# Substitutions in a nanobody against TonB

The target is the energy transducer TonB from Psychrobacter, possibly a single domain of it: EKAAQEKAAQEKAAQEKAAQEKAAQEKAAANNKPKSFSASQARWKRKPKFELPQQVDRRARLGEIFNLTLEVIVDKQGNVTKVTVTKSSGNQIVDNATITEVKRSKLHPFTEDNLPVVGKIILPVEYVKK

The starting nanobody, numbered sequentially along its chain: QVQLVESGGGSVQAGGSLRLSCAASGKDLFMYTMGWFRQAPGKEREGVAALRAASGGTYYADSVKGRFTVSLDNAKNTVYLQMNSLKPEDTALYYCAAKENPLGKPLRPEEYDYWGQGTQVTVSA

Modelled complex:
């Protein structure tokens, strides 16, 4: 009974200290530019689902390829805050659907020296009509 | 760094089936292209099948279309090659490979960054 209360108090104190340290680090990093990471360094909490939009899928020939490249900005909490198409697939519906799906995704925060940073990745995406 | 370990090779009679496995460790395969390659004695390594993990796109050499199927189990971080209707000509050392750049030619071995050690498949007449 007493030992359980002491452990709970220790856990609460540790959580409060960790929150204070995180807040101070986030403030200190507020002026930093996004750091670049490779797409393979991304760890997804919620993976994007890259499926051809139905209206494109119906018209596409078997084996038709849609390639695009995105620049993706991820904040210190792992949220996608900005998605820019840097190379279009040639199909605006595909490009827009891909942007939407990536904006819905979530990542683990990128880190530098074990501290969360704003990250930037270049994300190539390819669709193939099956 | 991605480490790849193949398994599932063996000997089978023509017409039989085998399933190869490629277990990956070190990184999530989601943004990789995964490929299966093979090399028979006296021949160059050739692409057999490939899979774009993020979109599920698959590619096959003409010689295996309709007989081989590549797939991915995300939970196990493992790529499979189901080989049906095997022929003596399929006899080879089979390699699993991973490509960090998910674009490009999926069946060209020179585009791949990480390679397994291979698993032998022998198909007898």
């Amino acid at each position: 009974e007493k030992a359980a209360q002491e452990k709970a108090a220790q856990e609460k104190a540790a959580q409060e200290k960790a929150a204070q340290e995180k807040a101070a680090q986030e403030k200190a990093a507020a002026n930093n530019k996004p750091k670049s990471f490779s797409a393979s360094q991304a760890r997804w909490k919620r993976k994007p689902k890259f499926e051809l939009p139905q209206q494109v899928d119906r018209r596409a020939r078997l084996g038709e390829i849609f390639n695009l490249t995105l620049e993706v900005i991820v904040d210190k909490q792992g949220n996608v805050t900005k998605v820019t198409v840097t190379k279009s697939s040639g199909n605006q519906i595909v490009d827009n659907a891909t942007i939407t799906e990536v904006k819905r995704s979530k990542l683990h925060p990128f880190t530098e020296d074990n501290l969360p940073v704003v990250g930037k990745i270049i994300l190539p995406v390819e669709y193939v009509k099956k | 760094q991605v480490q790849l370990v193949e398994s599932g090779g063996g000997s089978v009679q023509a017409g039989g089936s085998l399933r190869l496995s490629c277990a990956a460790s070190g990184k999530d395969l989601f943004m990789y292209t995964m490929g299966w390659f093979r090399q028979a004695p006296g021949k160059e390594r050739e692409g057999v099948a490939a899979l774009r993990a993020a979109s599920g796109g698959t590619y096959y050499a003409d010689s295996v279309k309709g007989r081989f199927t590549v797939s991915l189990d995300n939970a196990k971080n493992t790529v499979y090659l189901q080989m049906n209707s095997l022929k003596p000509e399929d006899t080879a050392l089979y390699y699993c490979a991973a490509k960090e750049n998910p674009l490009g030619k999926p069946l060209r071995p020179e585009e791949y960054d990480y390679w397994g050690q291979g698993t032998q498949v022998t198909v007898s007449a």

All structures here are computed, and each change in binding reflects how a model rates the predicted interface, not a measurement.

1. In the nanobody, M31 of CDR1 lies against the target's A39 and L123, and P102 of CDR3 against its P124. What does M31F/P102D do? Prediction: the mutant ranks worse than the parent sequence, which is kept. The model cannot place it reliably. A stiff ring at 31 or a charge beside nonpolar P124 could be responsible.

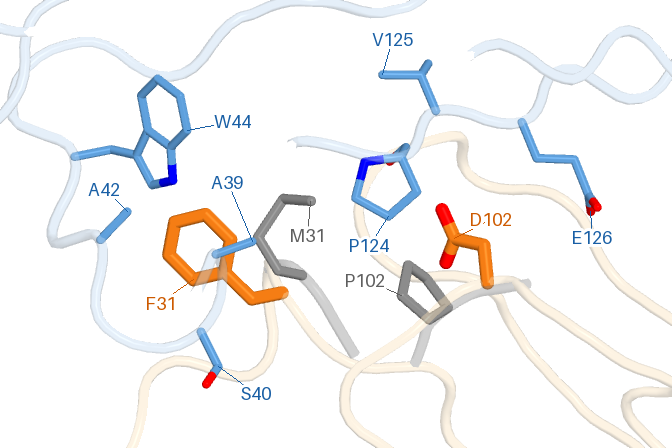
M31F/P102D laid onto the parent pose near target A39 and P124, with old side chains gray, new ones orange and target residues blue. Only one of the repeated predictions is pictured each time, with dashes for its possible hydrogen bonds; the text follows the consensus of the predictions, so the two can differ.

2. Y32 in CDR1 rests on the target's S40. How does the larger ring of Y32W fare? Prediction: affinity is lower. No dependable pose emerges, which may mean that the space beside S40 suits tyrosine's shape better than tryptophan's.

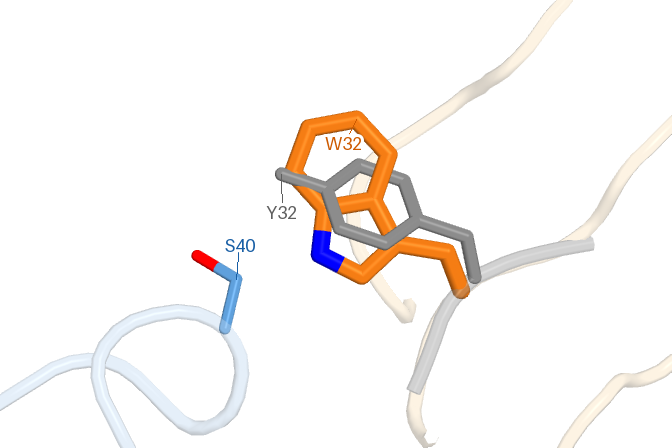
Y32W beside target S40.

3. F30 in CDR1 packs against the target's W44, K47 and P48, while Y59 in CDR2 hydrogen-bonds to target E126 and touches V128. What follows from F30L/Y59G? Prediction: the pair is expected to hurt. The binding geometry becomes uncertain. Two aromatic rings and a hydrogen-bonding hydroxyl go at once, so their separate costs are unknown.

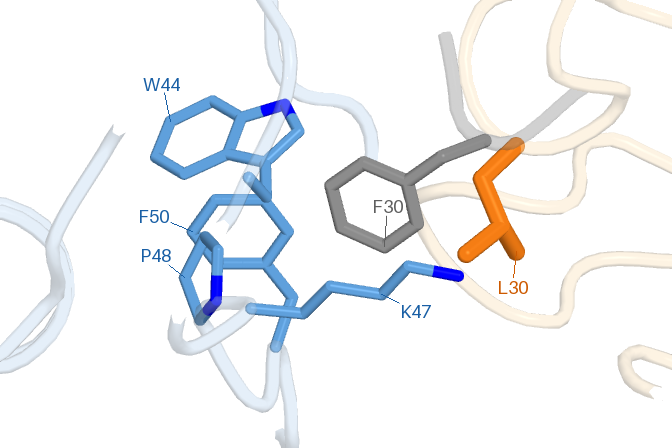
F30L laid onto the parent pose near target W44, K47, P48 and F50.

4. The binder's Y32 and P102 touch target S40 and P124, respectively. Does Y32F/P102W change the ranking? Prediction: this mutant ranks worse. Its contacts cannot be read with confidence. The missing hydroxyl at 32 might matter, or tryptophan might crowd a spot that held a compact proline.

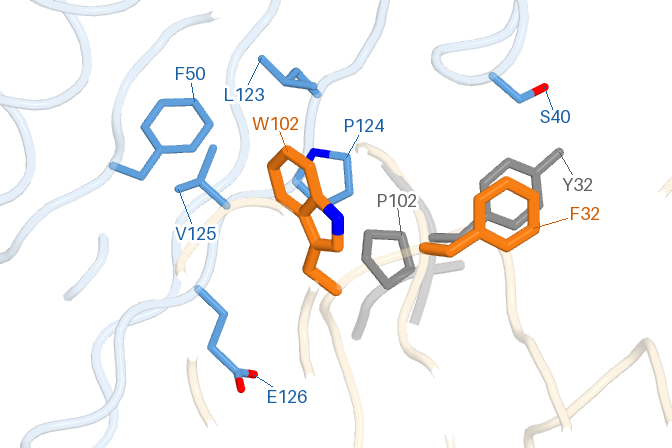
Y32F/P102W near target S40, L123 and P124.

5. D28 in CDR1 forms a salt bridge with the target's K47, and binder Y32 meets target S40. What is the effect of D28G/Y32L? Prediction: affinity drops, and the model finds no convincing arrangement. Glycine cannot pair with lysine's charge and leucine lacks tyrosine's flat face, so either loss is a plausible cause.

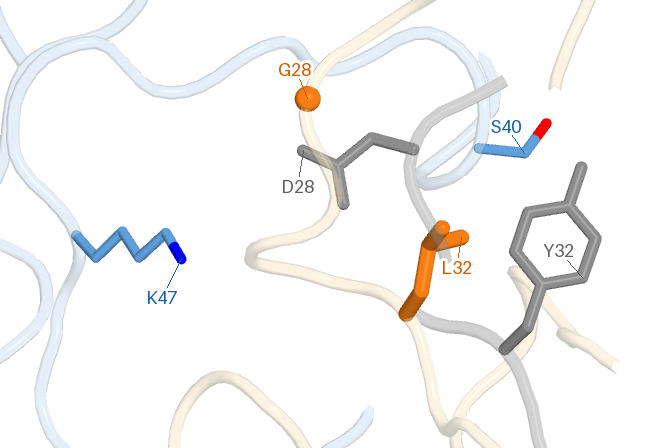
D28G/Y32L with target K47 and S40.

6. In CDR2, R52 lies along the target's E126 and forms a salt bridge with it, while G56 only grazes target K130. Where does R52S/G56S stand? Prediction: it ranks worse than the parent sequence, with no trustworthy pose. Serine may be too short to reach E126 from 52, or the loop may need glycine's flexibility at 56.

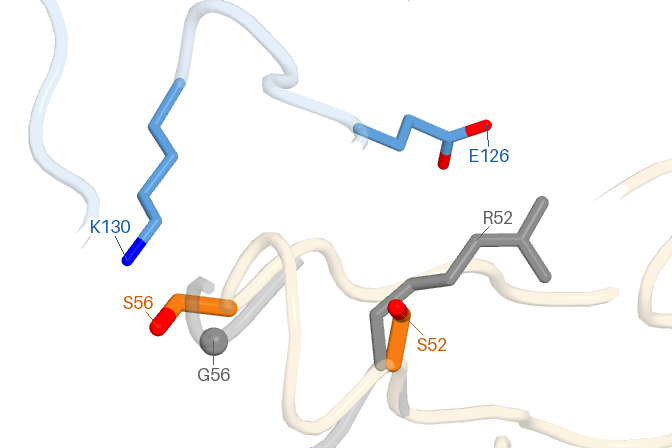
R52S/G56S laid onto the parent pose near target E126 and K130.

7. Binder F30 covers target W44, K47 and P48, and binder G56 sits at the edge of target K130. What happens with F30V/G56D? Prediction: affinity is lower. The complex is too uncertain to show whether aspartate reaches the lysine. Valine probably covers less of the W44 patch, though replacing glycine may also carry a cost.

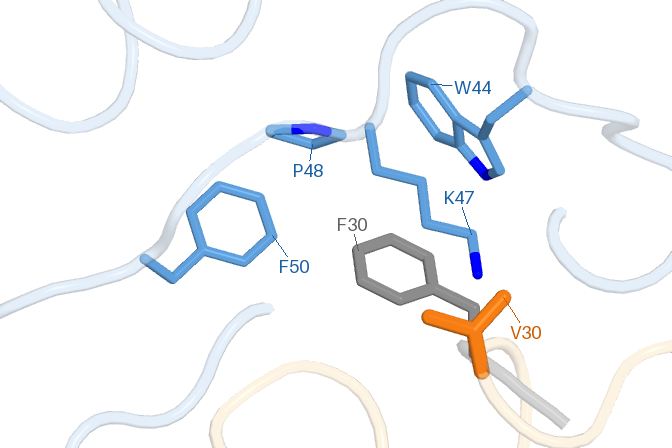
F30V laid onto the parent pose near target W44, K47 and P48.

8. S55 in CDR2 hydrogen-bonds to the backbone of target E126, and binder Y32 leans on target S40. How does Y32L/S55A compare? Prediction: these substitutions are expected to hurt. The nanobody has no well-defined placement. Both positions lose a hydroxyl and 32 also loses its ring, leaving several possible explanations.

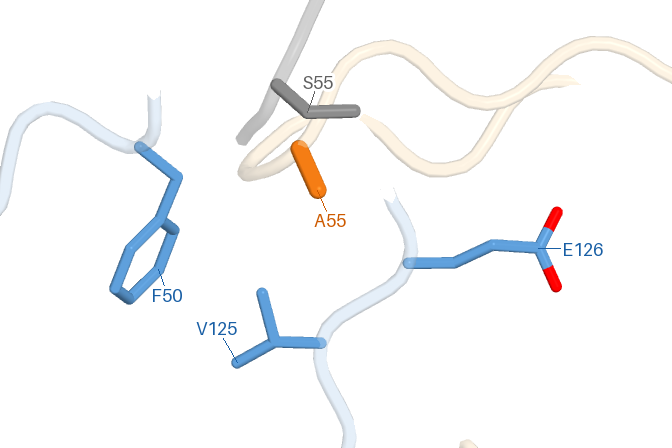
S55A near target F50, V125 and E126.

9. The binder's D28 pairs its negative charge with the target's K47. What comes of D28W alone? Prediction: the mutant ranks worse and cannot be positioned with confidence. Tryptophan can lie against lysine side chains, but here that apparently does not make up for the salt bridge, or the ring is too bulky.

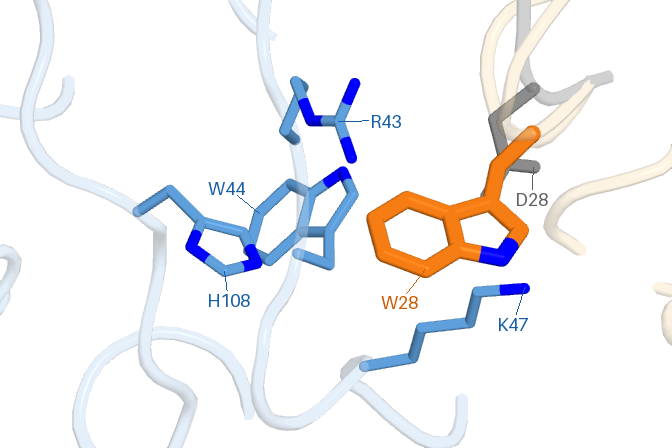
D28W laid onto the parent pose near target R43, W44 and K47.

10. Binder S55 hydrogen-bonds to the backbone of target E126, while binder Y59 bonds to the same residue and touches target V128. What does S55G/Y59I bring? Prediction: lower affinity, so the starting design remains the parent sequence. No reliable pose is found. Neither new residue offers a side-chain hydrogen bond, which suggests that E126 needs polar partners.

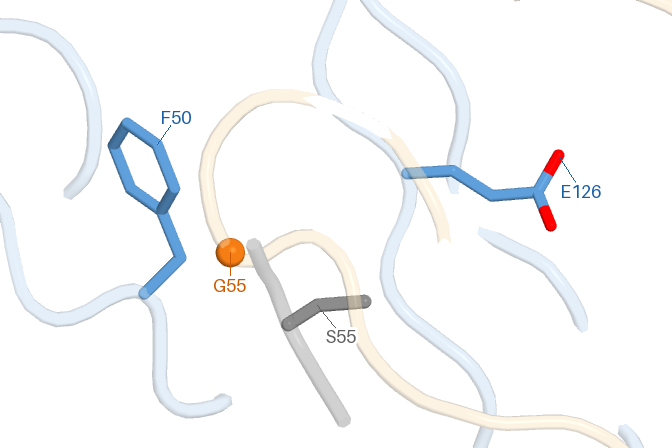
S55G near target F50 and E126.

11. Binder R52 makes its salt bridge with target E126, whereas K99 in CDR3 has no consistent contact with the target. How does R52N/K99R fare? Prediction: the mutant ranks better and becomes the parent sequence. N52 only brushes E126, R99 still has no regular partner, and binder M31 loses its contact with target A39. These contacts do not explain the gain, and neither substitution can be credited alone.

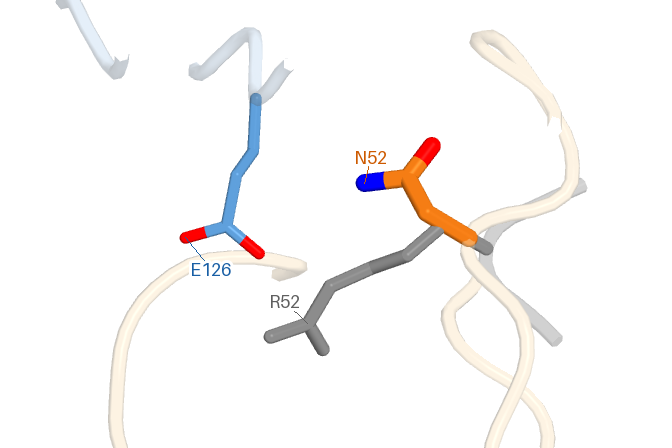
R52N beside target E126.

12. In this parent sequence, L103 of CDR3 rests against the target's P124. What does shortening it with L103V do? Prediction: affinity is much higher, and the substitution is carried forward. V103 contacts target N67, P124, V125 and E126. Elsewhere, binder K27 gains a hydrogen bond to the backbone of target S40, and the backbone of binder G104 gains one to E126. The compact, branched valine probably lets CDR3 settle closer to the target's strand.

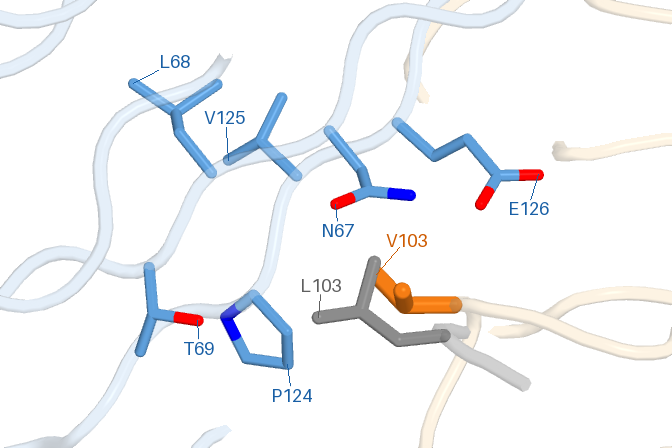
L103V with target N67, P124, V125 and E126.

13. A54 in CDR2 touches the target's F50, and R108 in CDR3 has no lasting target contact. What is the result of A54Q/R108P? Prediction: this mutant ranks far worse, and the parent sequence is kept. Its placement is unreliable. Glutamine adds bulk at the interface, while proline restricts the backbone and could reshape CDR3 without touching the target.

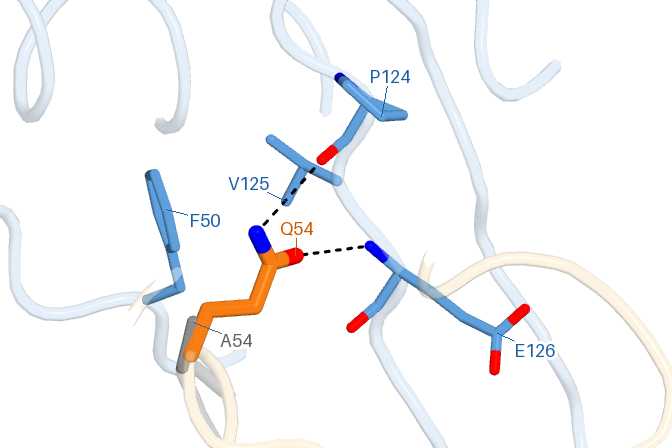
A54Q near target F50, P124, V125 and E126.

14. Binder A54 again starts against target F50, and binder P102 against target P124. What about A54Q/P102A? Prediction: the pair is expected to help, and it joins the parent sequence. Q54 keeps the F50 contact and hydrogen-bonds to the backbone of target E126, while A102 scarcely meets P124. Binder N52 now bonds to E126, and binder S55 trades that residue's backbone for its side chain, also packing against it. Binder Y59 loses target V128, and V103 loses P124. The richer network around E126 may outweigh the lost packing, although neither substitution is tested alone. Since Q54 is tolerated here, R108P is the likelier culprit in the previous mutant.

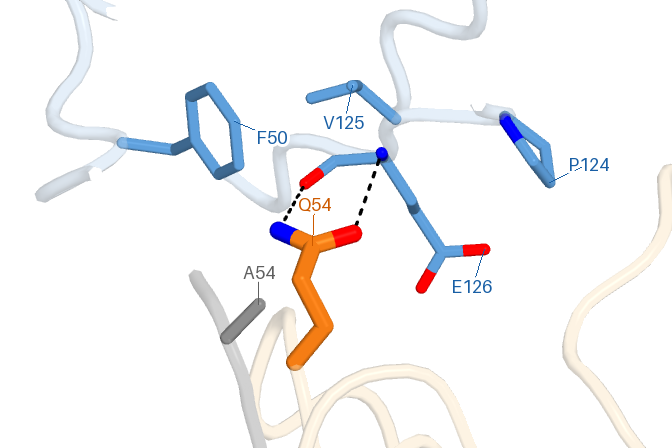
A54Q with target F50, P124, V125 and E126.

15. The backbone of binder G56 now hydrogen-bonds to target K130, and binder Y59 bonds to target E126. How does G56I/Y59I rank? Prediction: far worse than the parent sequence, without a credible pose. Isoleucine cannot supply tyrosine's hydrogen bond, and at 56 it may disfavor a loop shape that glycine permits.

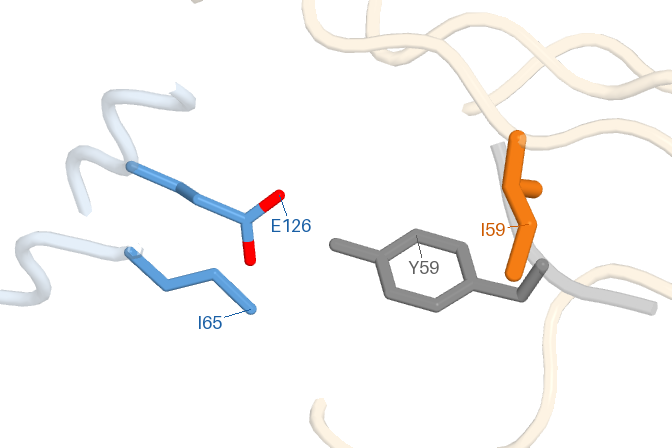
Y59I near target I65 and E126.

16. Binder N52 hydrogen-bonds to target E126, while V103 now makes only glancing contact with target T69 and K87. What does N52H/V103S do? Prediction: affinity is much lower. The model leaves the complex unresolved. Histidine may fit the E126 network poorly, or serine may lack the nonpolar bulk that helps shape CDR3.

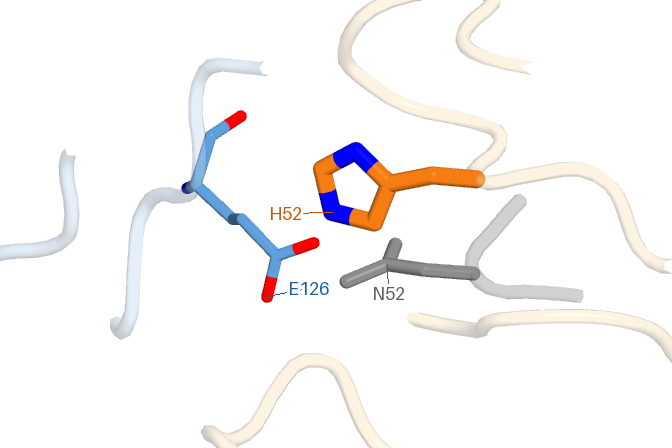
N52H beside target E126.

17. Binder Y32 still rests on target S40. What happens when Y32R puts a long, charged side chain there? Prediction: the substitution is expected to hurt badly, and the parent sequence stands. No secure pose remains. As with the other replacements at 32, the likely lesson is that tyrosine's particular shape and chemistry suit this spot.

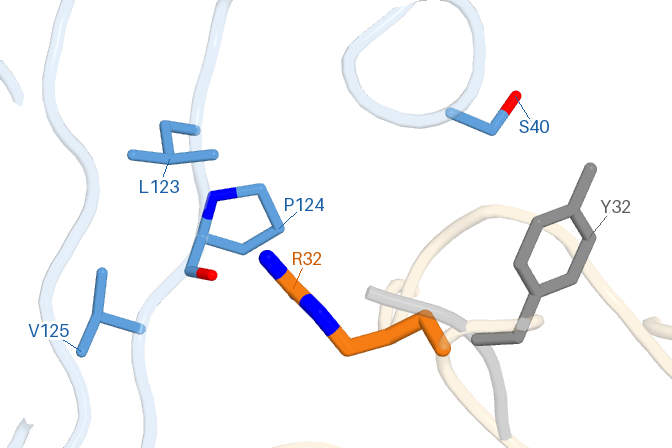
Y32R laid onto the parent pose near target S40, L123 and P124.

The best design overall is mutant 14, which carries R52N/A54Q/K99R/P102A/L103V. It ranks far better than the start, and its interface is predicted with confidence: QVQLVESGGGSVQAGGSLRLSCAASGKDLFMYTMGWFRQAPGKEREGVAALNAQSGGTYYADSVKGRFTVSLDNAKNTVYLQMNSLKPEDTALYYCAARENAVGKPLRPEEYDYWGQGTQVTVSA

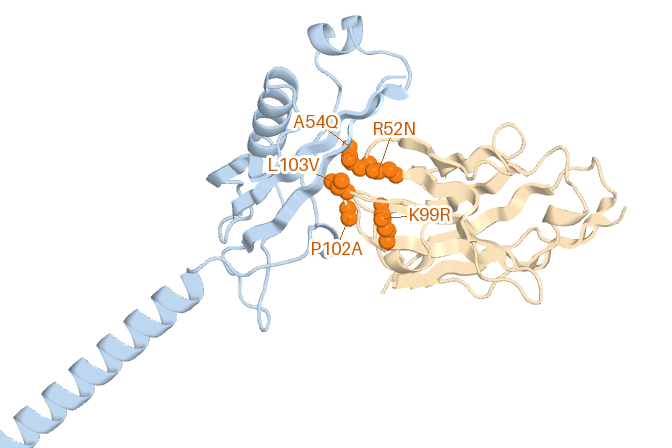
The whole final complex, with the target pale blue, the binder pale orange and side chains that differ from the start shown as orange spheres.

What does this target want from a binder? The predictions favor neutral hydrogen-bonding side chains around its E126, supplied by the binder's N52, Q54, S55 and Y59; a salt bridge there is not required. Binder Q54 also packs against target F50, and the backbone of G56 reaches target K130. In CDR1, they favor an acid at 28 opposite target K47, an aromatic ring at 30 over target W44, K47 and P48, methionine at 31 against target L123, and tyrosine at 32. That tyrosine meets target S40, as do binder K27 and E100.

In CDR3, the predictions favor compact, nonpolar residues at 102 and 103. L103V is the only gain traced to a single substitution, even though valine's direct contacts later fade. The clearest things to avoid are tryptophan at 28 and tryptophan or arginine at 32, each predicted to hurt alone. Shrinking F30, replacing G56, removing the hydroxyls at 55 and 59, and putting proline at 108 also look unfavorable, but that evidence comes only from paired substitutions.